Substitutions in a minibinder against a STAS/SEC14 domain protein

The target was a STAS/SEC14 domain-containing protein from Acidobacteriota. Its site was a largely hydrophobic, mostly helical surface with charged residues alongside. The 72-residue binder met it with two helices and a trailing loop.

Target sequence: MPFAFTDLGSHYLLVLSGVFTDRDLRELALTVKAAEEAAPVTLNRIVDGTQIESFKIGFPILSILTERRRAFPVKNPIKTALLVRGKVAFGLARMFQLLNTAPGVQVRIVDSREEALAWFEGGAPNRMDNSAFPG

Starting binder: DDDEEDESSDERLRRLNRIFNKFLKKLAKLDKEFEKIEKENGKKIPKEEVDKKIDSLIQYYFPNYFPLRRRQ

Predicted complex (target, then binder):
């Protein structure tokens, strides 16, 4: 299973695993969009990539995802926490963070799910999040 | 305006994808290089230094996604 989506009530949890491909990222994005459209309030989310073994993703899918987010405004401000292991995963997460410039979207790279939850509850901004690159 | 605008959308994506693949390979190589340094020195490289190096690679491979005043 390349990813698992769970609506925990307080936030969405996405657990990514295995060989993570362009198709997997596209399907993940469609799953998240469906969840956002199904509810009056869009939830914060944790994207846990610590179980990813390797990536087979290209630049075009990253471009498409960031363009879609800019074209389809969020219903309410949201926080996306990216949890990753290793330098390749971190570099990809950093690229995603920098490309995600849509209004109302904050992306932070975190070291644990606990850090993400604290961020969701406290609301404290991260100086490295996408709010430094307003669209 | 810019010479880059003479490039078709498909040509631009193919070029950016080639650059992206080189960037990913460089990240994997960086991981191995840091492992060697950490083994030789007997200590971990600080997280801040790693993060700065990765940001520098992003700036090198994708200058259009960072402020354009970077010339050095």
């Amino acid at each position: 299973m390349p990813f698992a989506f769970t609506d925990l009530g307080s936030h969405y949890l996405l657990v990514l695993s295995g060989v993570f491909t362009d198709r997997d990222l596209r399907e993940l994005a469609l799953t998240v969009k469906a969840a956002e459209e199904a509810a009056p309030v869009t939830l914060n989310r944790i994207v846990d990539g610590t179980q990813i073994e390797s990536f087979k993703i290209g630049f075009p899918i990253l471009s498409i995802l960031t363009e879609r987010r800019r074209a389809f405004p969020v219903k309410n401000p949201i926080k996306t926490a990216l949890l990753v292991r290793g330098k390749v995963a971190f570099g990809l997460a950093r690229m995603f963070q920098l490309l995600n410039t849509a209004p109302g979207v904050q992306v932070r790279i975190v070291d644990s799910r606990e850090e993400a939850l604290a961020w969701f509850e406290g609301g404290a901004p991260n100086r490295m999040d996408n709010s430094a690159f307003p669209g | 305006d810019d010479d880059e605008e003479d490039e078709s959308s498909d040509e631009r994506l193919r070029r950016l994808n080639r650059i992206f693949n080189k960037f990913l390979k460089k990240l994997a190589k960086l991981d191995k290089e840091f492992e060697k340094i950490e083994k030789e020195n007997g200590k971990k490289i600080p997280k801040e230094e790693v993060d700065k190096k990765i940001d520098s690679l992003i700036q090198y491979y994708f200058p259009n996604y960072f402020p354009l005043r970077r010339r050095q």

All structures and binding effects here came from computation, not measurement. Each round was built on the best design so far, the incumbent, and compared with it. Substituted residues always belong to the binder and their contact partners to the target. Because substitutions came in groups, explanations are inferences.

1. The first round tried F20W, A28V, I54D and D55N. Phe20 had packed on Gly58, Phe59, Leu62 and Leu92, Ala28 grazed Val88, Ile54 touched Lys87 and Phe90, and Asp55 paired with Arg94. The set was predicted to weaken binding greatly. No reliable complex emerged, perhaps because tryptophan crowded the hydrophobic patch or aspartate put charge against Phe90.

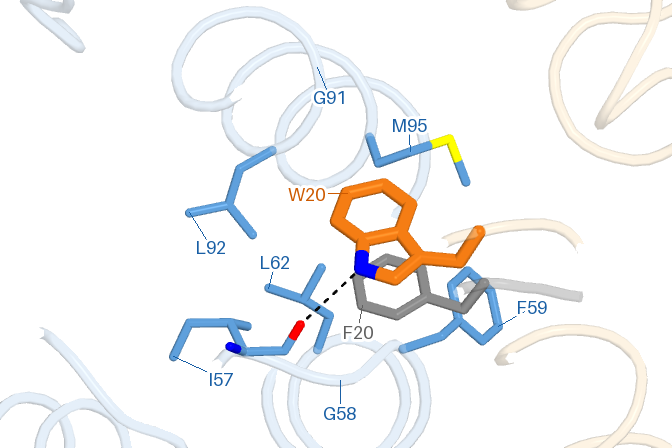
F20W near target Phe59, Leu62 and Leu92, with the old side chain gray, the new one orange and target residues blue. The close-ups each come from a single predicted structure, whose polar contacts are dashed; a bond that most other predictions lack is treated as absent in the text.

2. Next came F20S, L27M, D51F and F66L. Phe20 had covered the Phe59 patch, Leu27 touched Val88 and Gly91, Asp51 Phe90, and Phe66 Leu98. Taken as a set, these appeared to disfavor binding in the model. Phe51 reached Ile109 and Met128, and Ser20 hydrogen-bonded to the Phe59 backbone, but binder Asn17 lost its own bond there. Serine also left Leu62 and Leu92, probably a costly loss of packing.

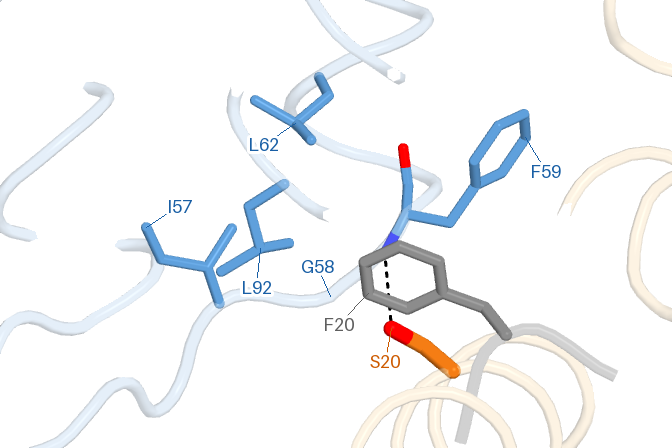
F20S with target Phe59, Leu62 and Leu92.

3. This round combined L24F, D51G, I58Y and F66K. Leu24 had touched Leu92, Asp51 Phe90, Ile58 Arg94, Met95 and Leu98, and Phe66 Leu98. Were these adopted, the target was predicted to be held far more weakly. Phe24 gained contacts, but Gly51 hardly reached Phe90, Tyr58 lost Arg94 and Lys66 found no steady partner. Lysine likely made a poor cover for Leu98.

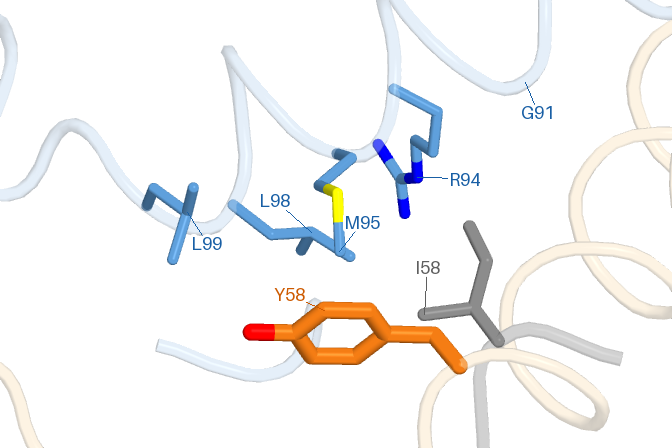
I58Y with target Arg94, Met95 and Leu98.

4. L24F, L27F and D31I altered the first helix, where Leu24 had met Leu92, Leu27 met Val88 and Gly91, and Asp31 formed a salt bridge with Lys87. Computed binding fell sharply, with no dependable placement. Two rings may have overfilled a close fit, and isoleucine could not pair with lysine.

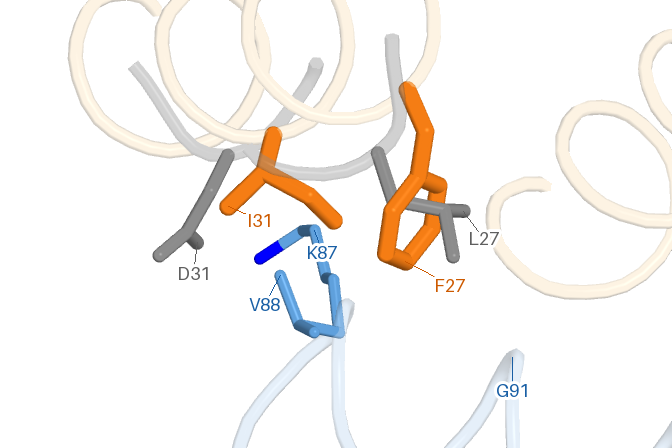
L27F and D31I laid onto the earlier pose, by target Lys87, Val88 and Gly91.

5. F34L, K47M and I58V replaced residues touching Lys87, Asp111 and the Arg94/Met95/Leu98 cluster, respectively. Together they appeared to disfavor modelled binding. Leu34 kept Lys87, but Met47 let go of Asp111, Val58 retained only Leu98, and the binder's loop lost contacts. Valine was probably too short to span the cluster.

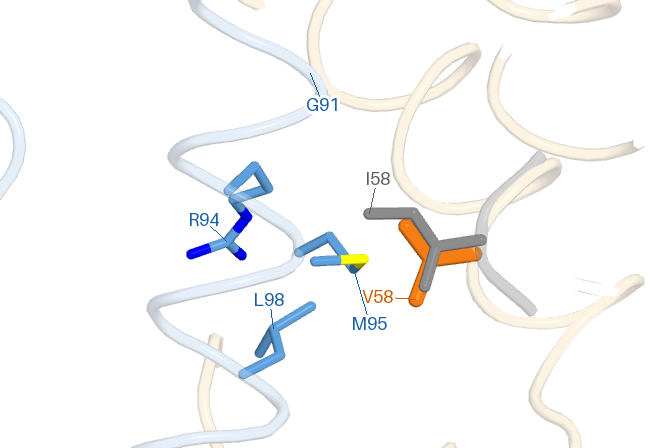
I58V with target Arg94, Met95 and Leu98.

6. In N17V, F20I and D31W, the old residues were Asn17, hydrogen-bonded to the Phe59 backbone, Phe20, on the adjoining patch, and Asp31, paired with Lys87. With these, a far weaker hold was expected. The binder could not be placed with confidence, plausibly because two polar anchors and a broad ring went at once.

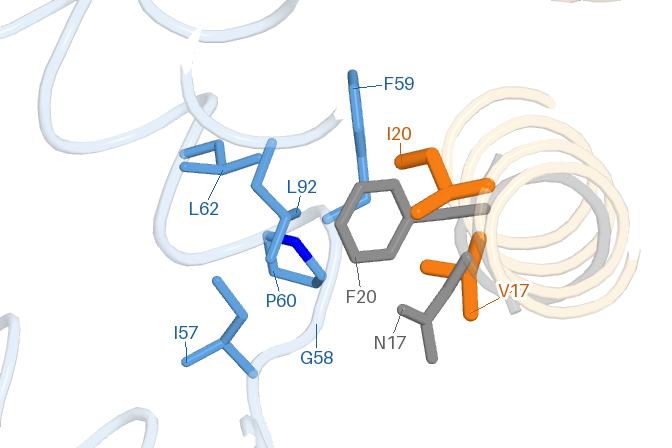
F20I and N17V laid onto the earlier pose, near target Phe59, Pro60 and Leu62.

7. Then came V50Q, I58E, Y65F and F66L. Val50 had touched Lys87, Ile58 the Met95 cluster, Tyr65 Phe59 and Leu99, and Phe66 Leu98. These weakened predicted binding severely. Gln50 hydrogen-bonded to Lys87 and Glu58 paired with Arg94, but Glu58 left Met95 and Leu98, and both loop residues disengaged. New polar links apparently could not repay the lost hydrophobic packing.

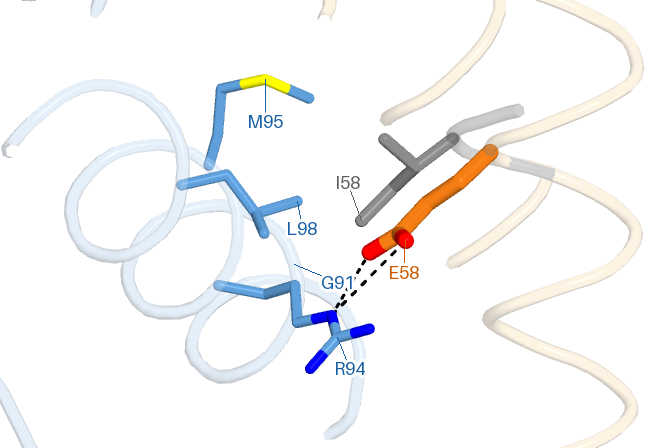
I58E with target Arg94, Met95 and Leu98.

8. D31H, D55E and F66Y changed the acids paired with Lys87 and Arg94 and the ring on Leu98. As a group, they appeared to disfavor computed binding strongly. His31 packed without a salt bridge, Glu55 kept its bridge but not its packing, and Tyr66 stayed on Leu98. Binder Tyr65 also left Phe59. These modest shifts did not readily explain so large a drop.

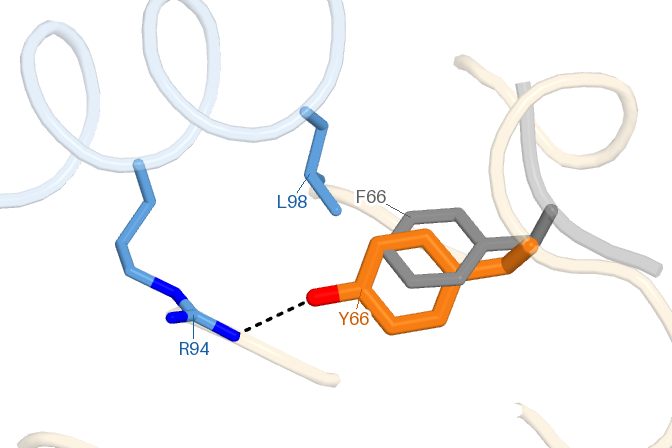
F66Y with target Arg94 and Leu98.

9. The next set was A28K, F34L and D51K. Ala28 had brushed Val88, Phe34 lay on Lys87 and Asp51 on Phe90. With these adopted, the target was predicted to be held more tightly, and this became the incumbent. The new residues kept the same partners, while binder Glu38 gained a salt bridge with Lys87, Asp31 reached Val88 and Tyr65 left Phe59. The added bridge may have helped, although it had also appeared in round 3. F34L's presence here suggested that round 5 had suffered from its other substitutions.

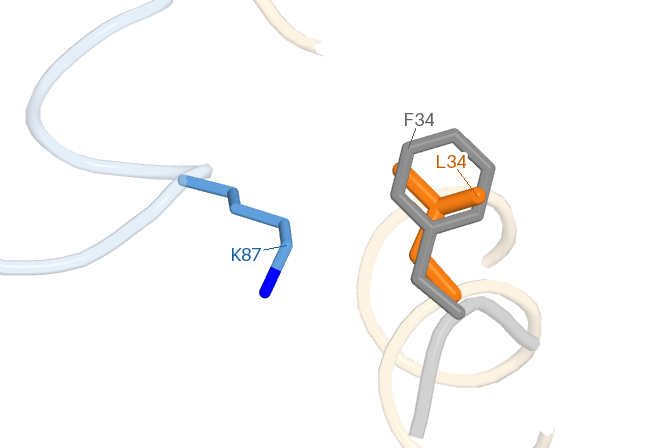
F34L beside target Lys87.

10. L34K, D55K and F66L replaced residues contacting Lys87, Arg94 and Leu98, respectively. They were predicted to weaken binding drastically, leaving no trustworthy complex. Each new lysine would have faced a positive target side chain, so repulsion was a likely contributor.

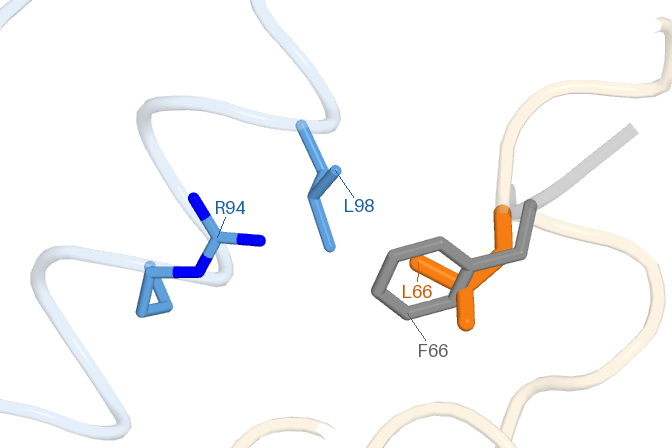
F66L with target Arg94 and Leu98.

11. Next were L27F, E38L and I58T. Leu27 had sat on Val88 and Gly91, Glu38 paired with Lys87, and Ile58 spanned the Met95 cluster. Jointly, they appeared to disfavor modelled binding heavily, and the docking was uncertain. Leucine could not keep the salt bridge, and threonine probably offered too little hydrophobic surface.

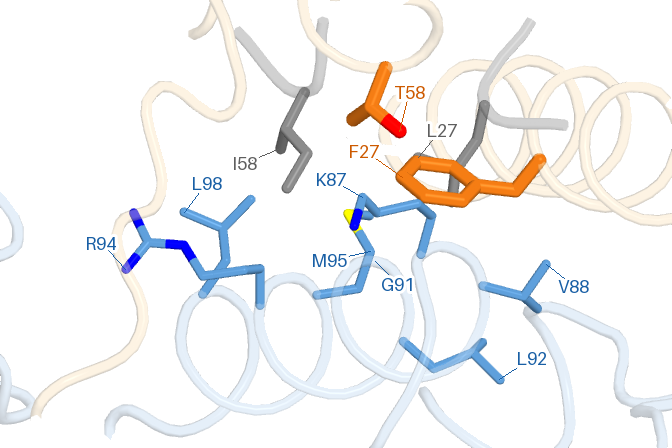
L27F and I58T with target Val88, Gly91, Met95 and Leu98.

12. L24D, L27I and F66M changed the residues on Leu92, on Val88 and Gly91, and on Leu98. Were they kept, a much weaker hold was expected. Asp24 left Leu92, Ile27 lost Gly91, and Met66 kept Leu98, while binder Glu38 lost its bridge. Putting a charge on a hydrophobic face was a likely cost.

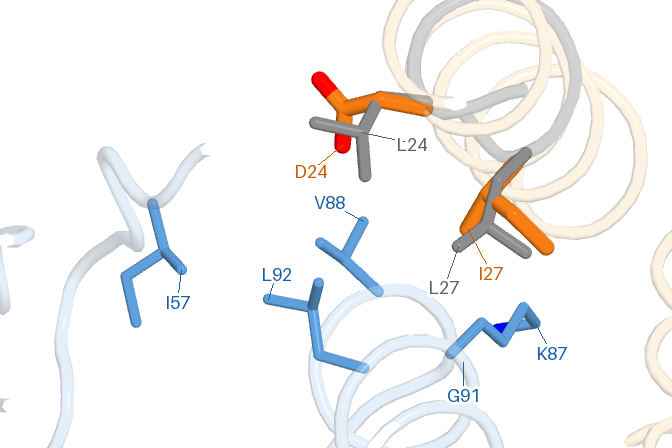
L27I and L24D with target Val88, Gly91 and Leu92.

13. This round tried F23H, L24K, E38K and D55Q. Phe23 had packed on Met95 and Leu24 on Leu92, while Glu38 and Asp55 paired with Lys87 and Arg94. Predicted binding weakened greatly, and no convincing arrangement was found. The set removed both acids and made two hydrophobic contacts polar, any of which could have hurt.

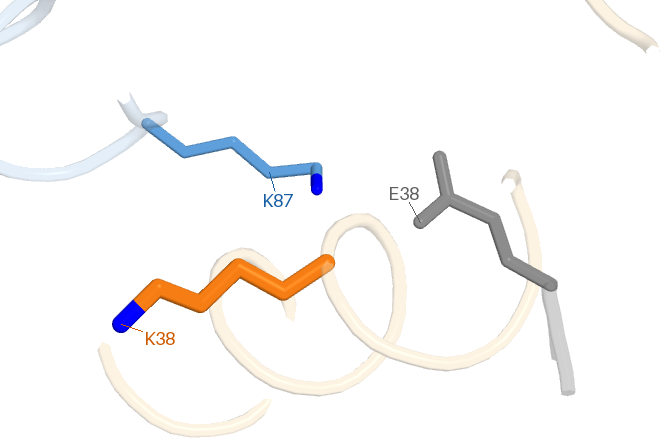
E38K laid onto the earlier pose, beside target Lys87.

14. D31S, K51L, D55V and Y65S followed. Asp31 and Asp55 had paired with Lys87 and Arg94, Lys51 touched Phe90, and Tyr65 Leu99. Taken together, they appeared to disfavor binding in the model. Leu51 and Val55 packed on Arg94, but both salt bridges vanished and the serines made only glancing contact. The extra packing seemingly fell short of compensating.

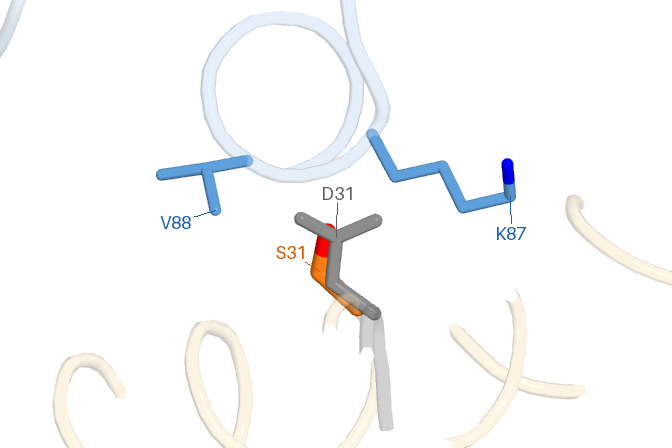
D31S with target Lys87 and Val88.

15. For N17V, L27R and K28V, Asn17 had bonded to the Phe59 backbone, Leu27 packed on Val88 and Gly91, and Lys28 skimmed Val88. Once these were made, the target was predicted to be held far more weakly. The binder's position was unresolved. Valine lacked asparagine's hydrogen-bonding amide, and arginine probably suited the nonpolar spot near Lys87 poorly.

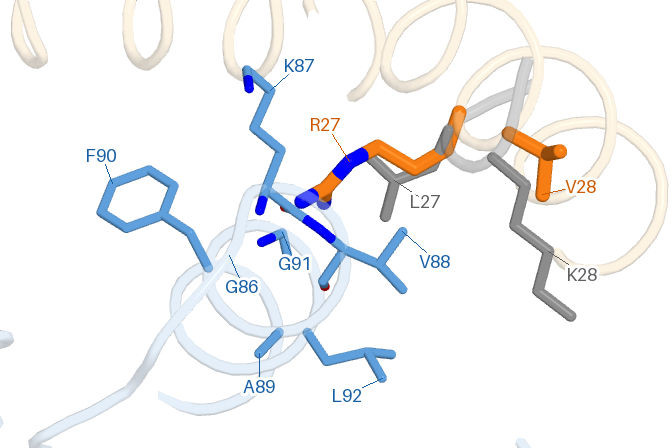
L27R and K28V laid onto the earlier pose, near target Lys87, Val88 and Gly91.

16. Then came F23Y, D31E, V50L and I54V. Phe23 had touched Met95, Asp31 Val88 and Lys87 (with a salt bridge), Val50 Lys87, and Ile54 Lys87 and Phe90. The set improved predicted binding and became the incumbent. Tyr23 kept Met95 and hydrogen-bonded to the Gly91 backbone, while Glu31 exchanged the salt bridge for a bond to the Lys87 backbone. Leu50 added Phe90, and Val54 lay on Phe90 and Arg94. Binder Phe20 also reached Met95. Adding hydrogen bonds while preserving packing probably outweighed binder Lys51 now sitting near the like-charged Arg94.

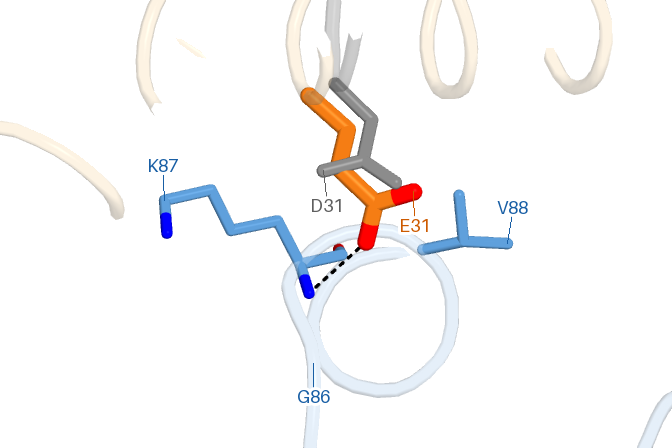
D31E with target Gly86, Lys87 and Val88.

17. F20Y, K47L, L50A and F66M came next. Phe20 had covered the patch from Gly58 to Met95, Lys47 paired with Asp111, Leu50 touched Lys87 and Phe90, and Phe66 lay on Met95, Leu98 and Leu99. Collectively, they appeared to disfavor computed binding strongly. Tyr20 bonded to the Ile57 backbone but lost Met95, Leu47 gave up the salt bridge, Ala50 lost Phe90, and Met66 kept only Leu98. One hydrogen bond likely could not offset all that.

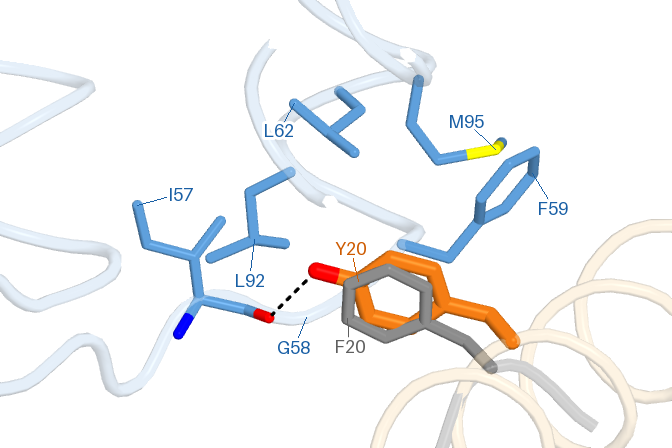
F20Y with target Ile57, Phe59, Leu92 and Met95.

18. Of the residues replaced in E4I, K29E, L57I and I58R, only Ile58 had steady contacts, with Arg94, Met95 and Leu98. With these in place, a weaker hold was predicted. Arg58 kept only Leu98, and binder Phe20 and Phe66 lost Met95. The other three stayed off the target, making I58R the likeliest cause, though effects on the fold remained possible.

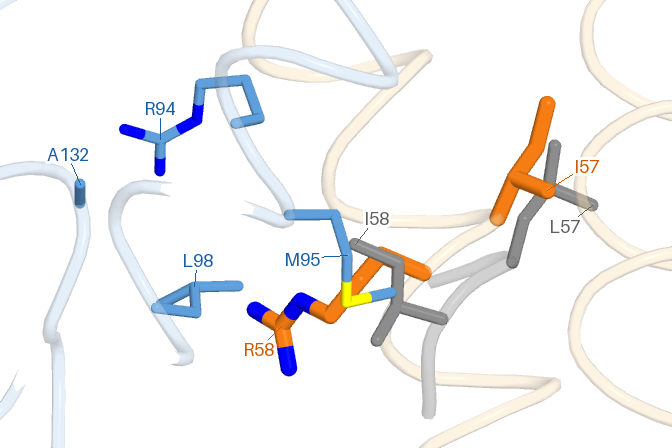
I58R and L57I with target Arg94, Met95 and Leu98.

19. This round made F20Q, Y23Q, K47E and D55L. Phe20 and Tyr23 had shared Met95, while Lys47 and Asp55 paired with Asp111 and Arg94. The substitutions greatly weakened predicted binding and gave no credible complex. Losing two central rings and facing Asp111 with another acid were plausible reasons.

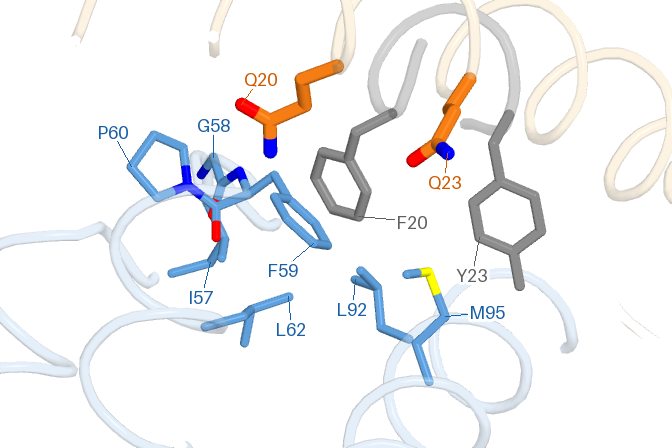
F20Q and Y23Q laid onto the earlier pose, near target Phe59, Leu92 and Met95.

The best design was that of round 16, carrying A28K, F34L and D51K plus F23Y, D31E, V50L and I54V. It was predicted to bind far better than the start, with a confidently modelled interface.

Final binder: DDDEEDESSDERLRRLNRIFNKYLKKLKKLEKELEKIEKENGKKIPKEELKKKVDSLIQYYFPNYFPLRRRQ

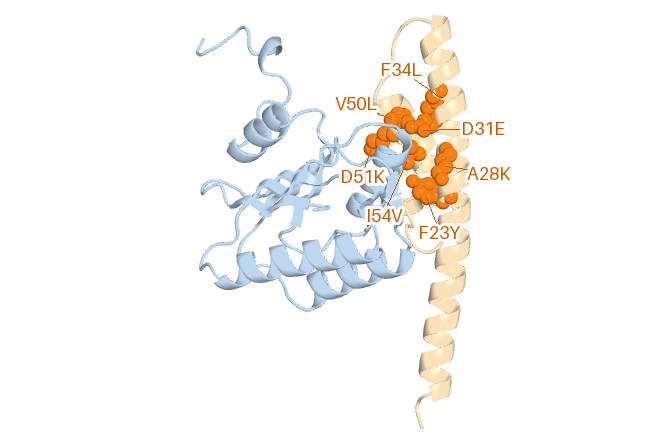
The final complex, with the target pale blue, the binder pale orange and side chains differing from the start as orange spheres.

The predictions favored a hydrophobic center, with binder Phe20 on the target's Phe59 patch, Leu24 on Leu92, Leu27 against Val88 and Gly91, Ile58 across Met95 and Leu98, and Phe66 on Leu98 and Leu99. Every set altering one of these five lost ground, though none was changed alone. Binder Leu50 and Val54 supplied aliphatic cover for target Phe90.

Around that center, the predictions favored side chains able to hydrogen-bond to the target backbone at binder positions 17, 23 and 31, acids at 38 and 55 facing target Lys87 and Arg94, and lysine at 47 facing target Asp111. They argued against charging, shrinking or enlarging the central residues, removing those salt bridges, and trading hydrophobic packing for a new polar contact.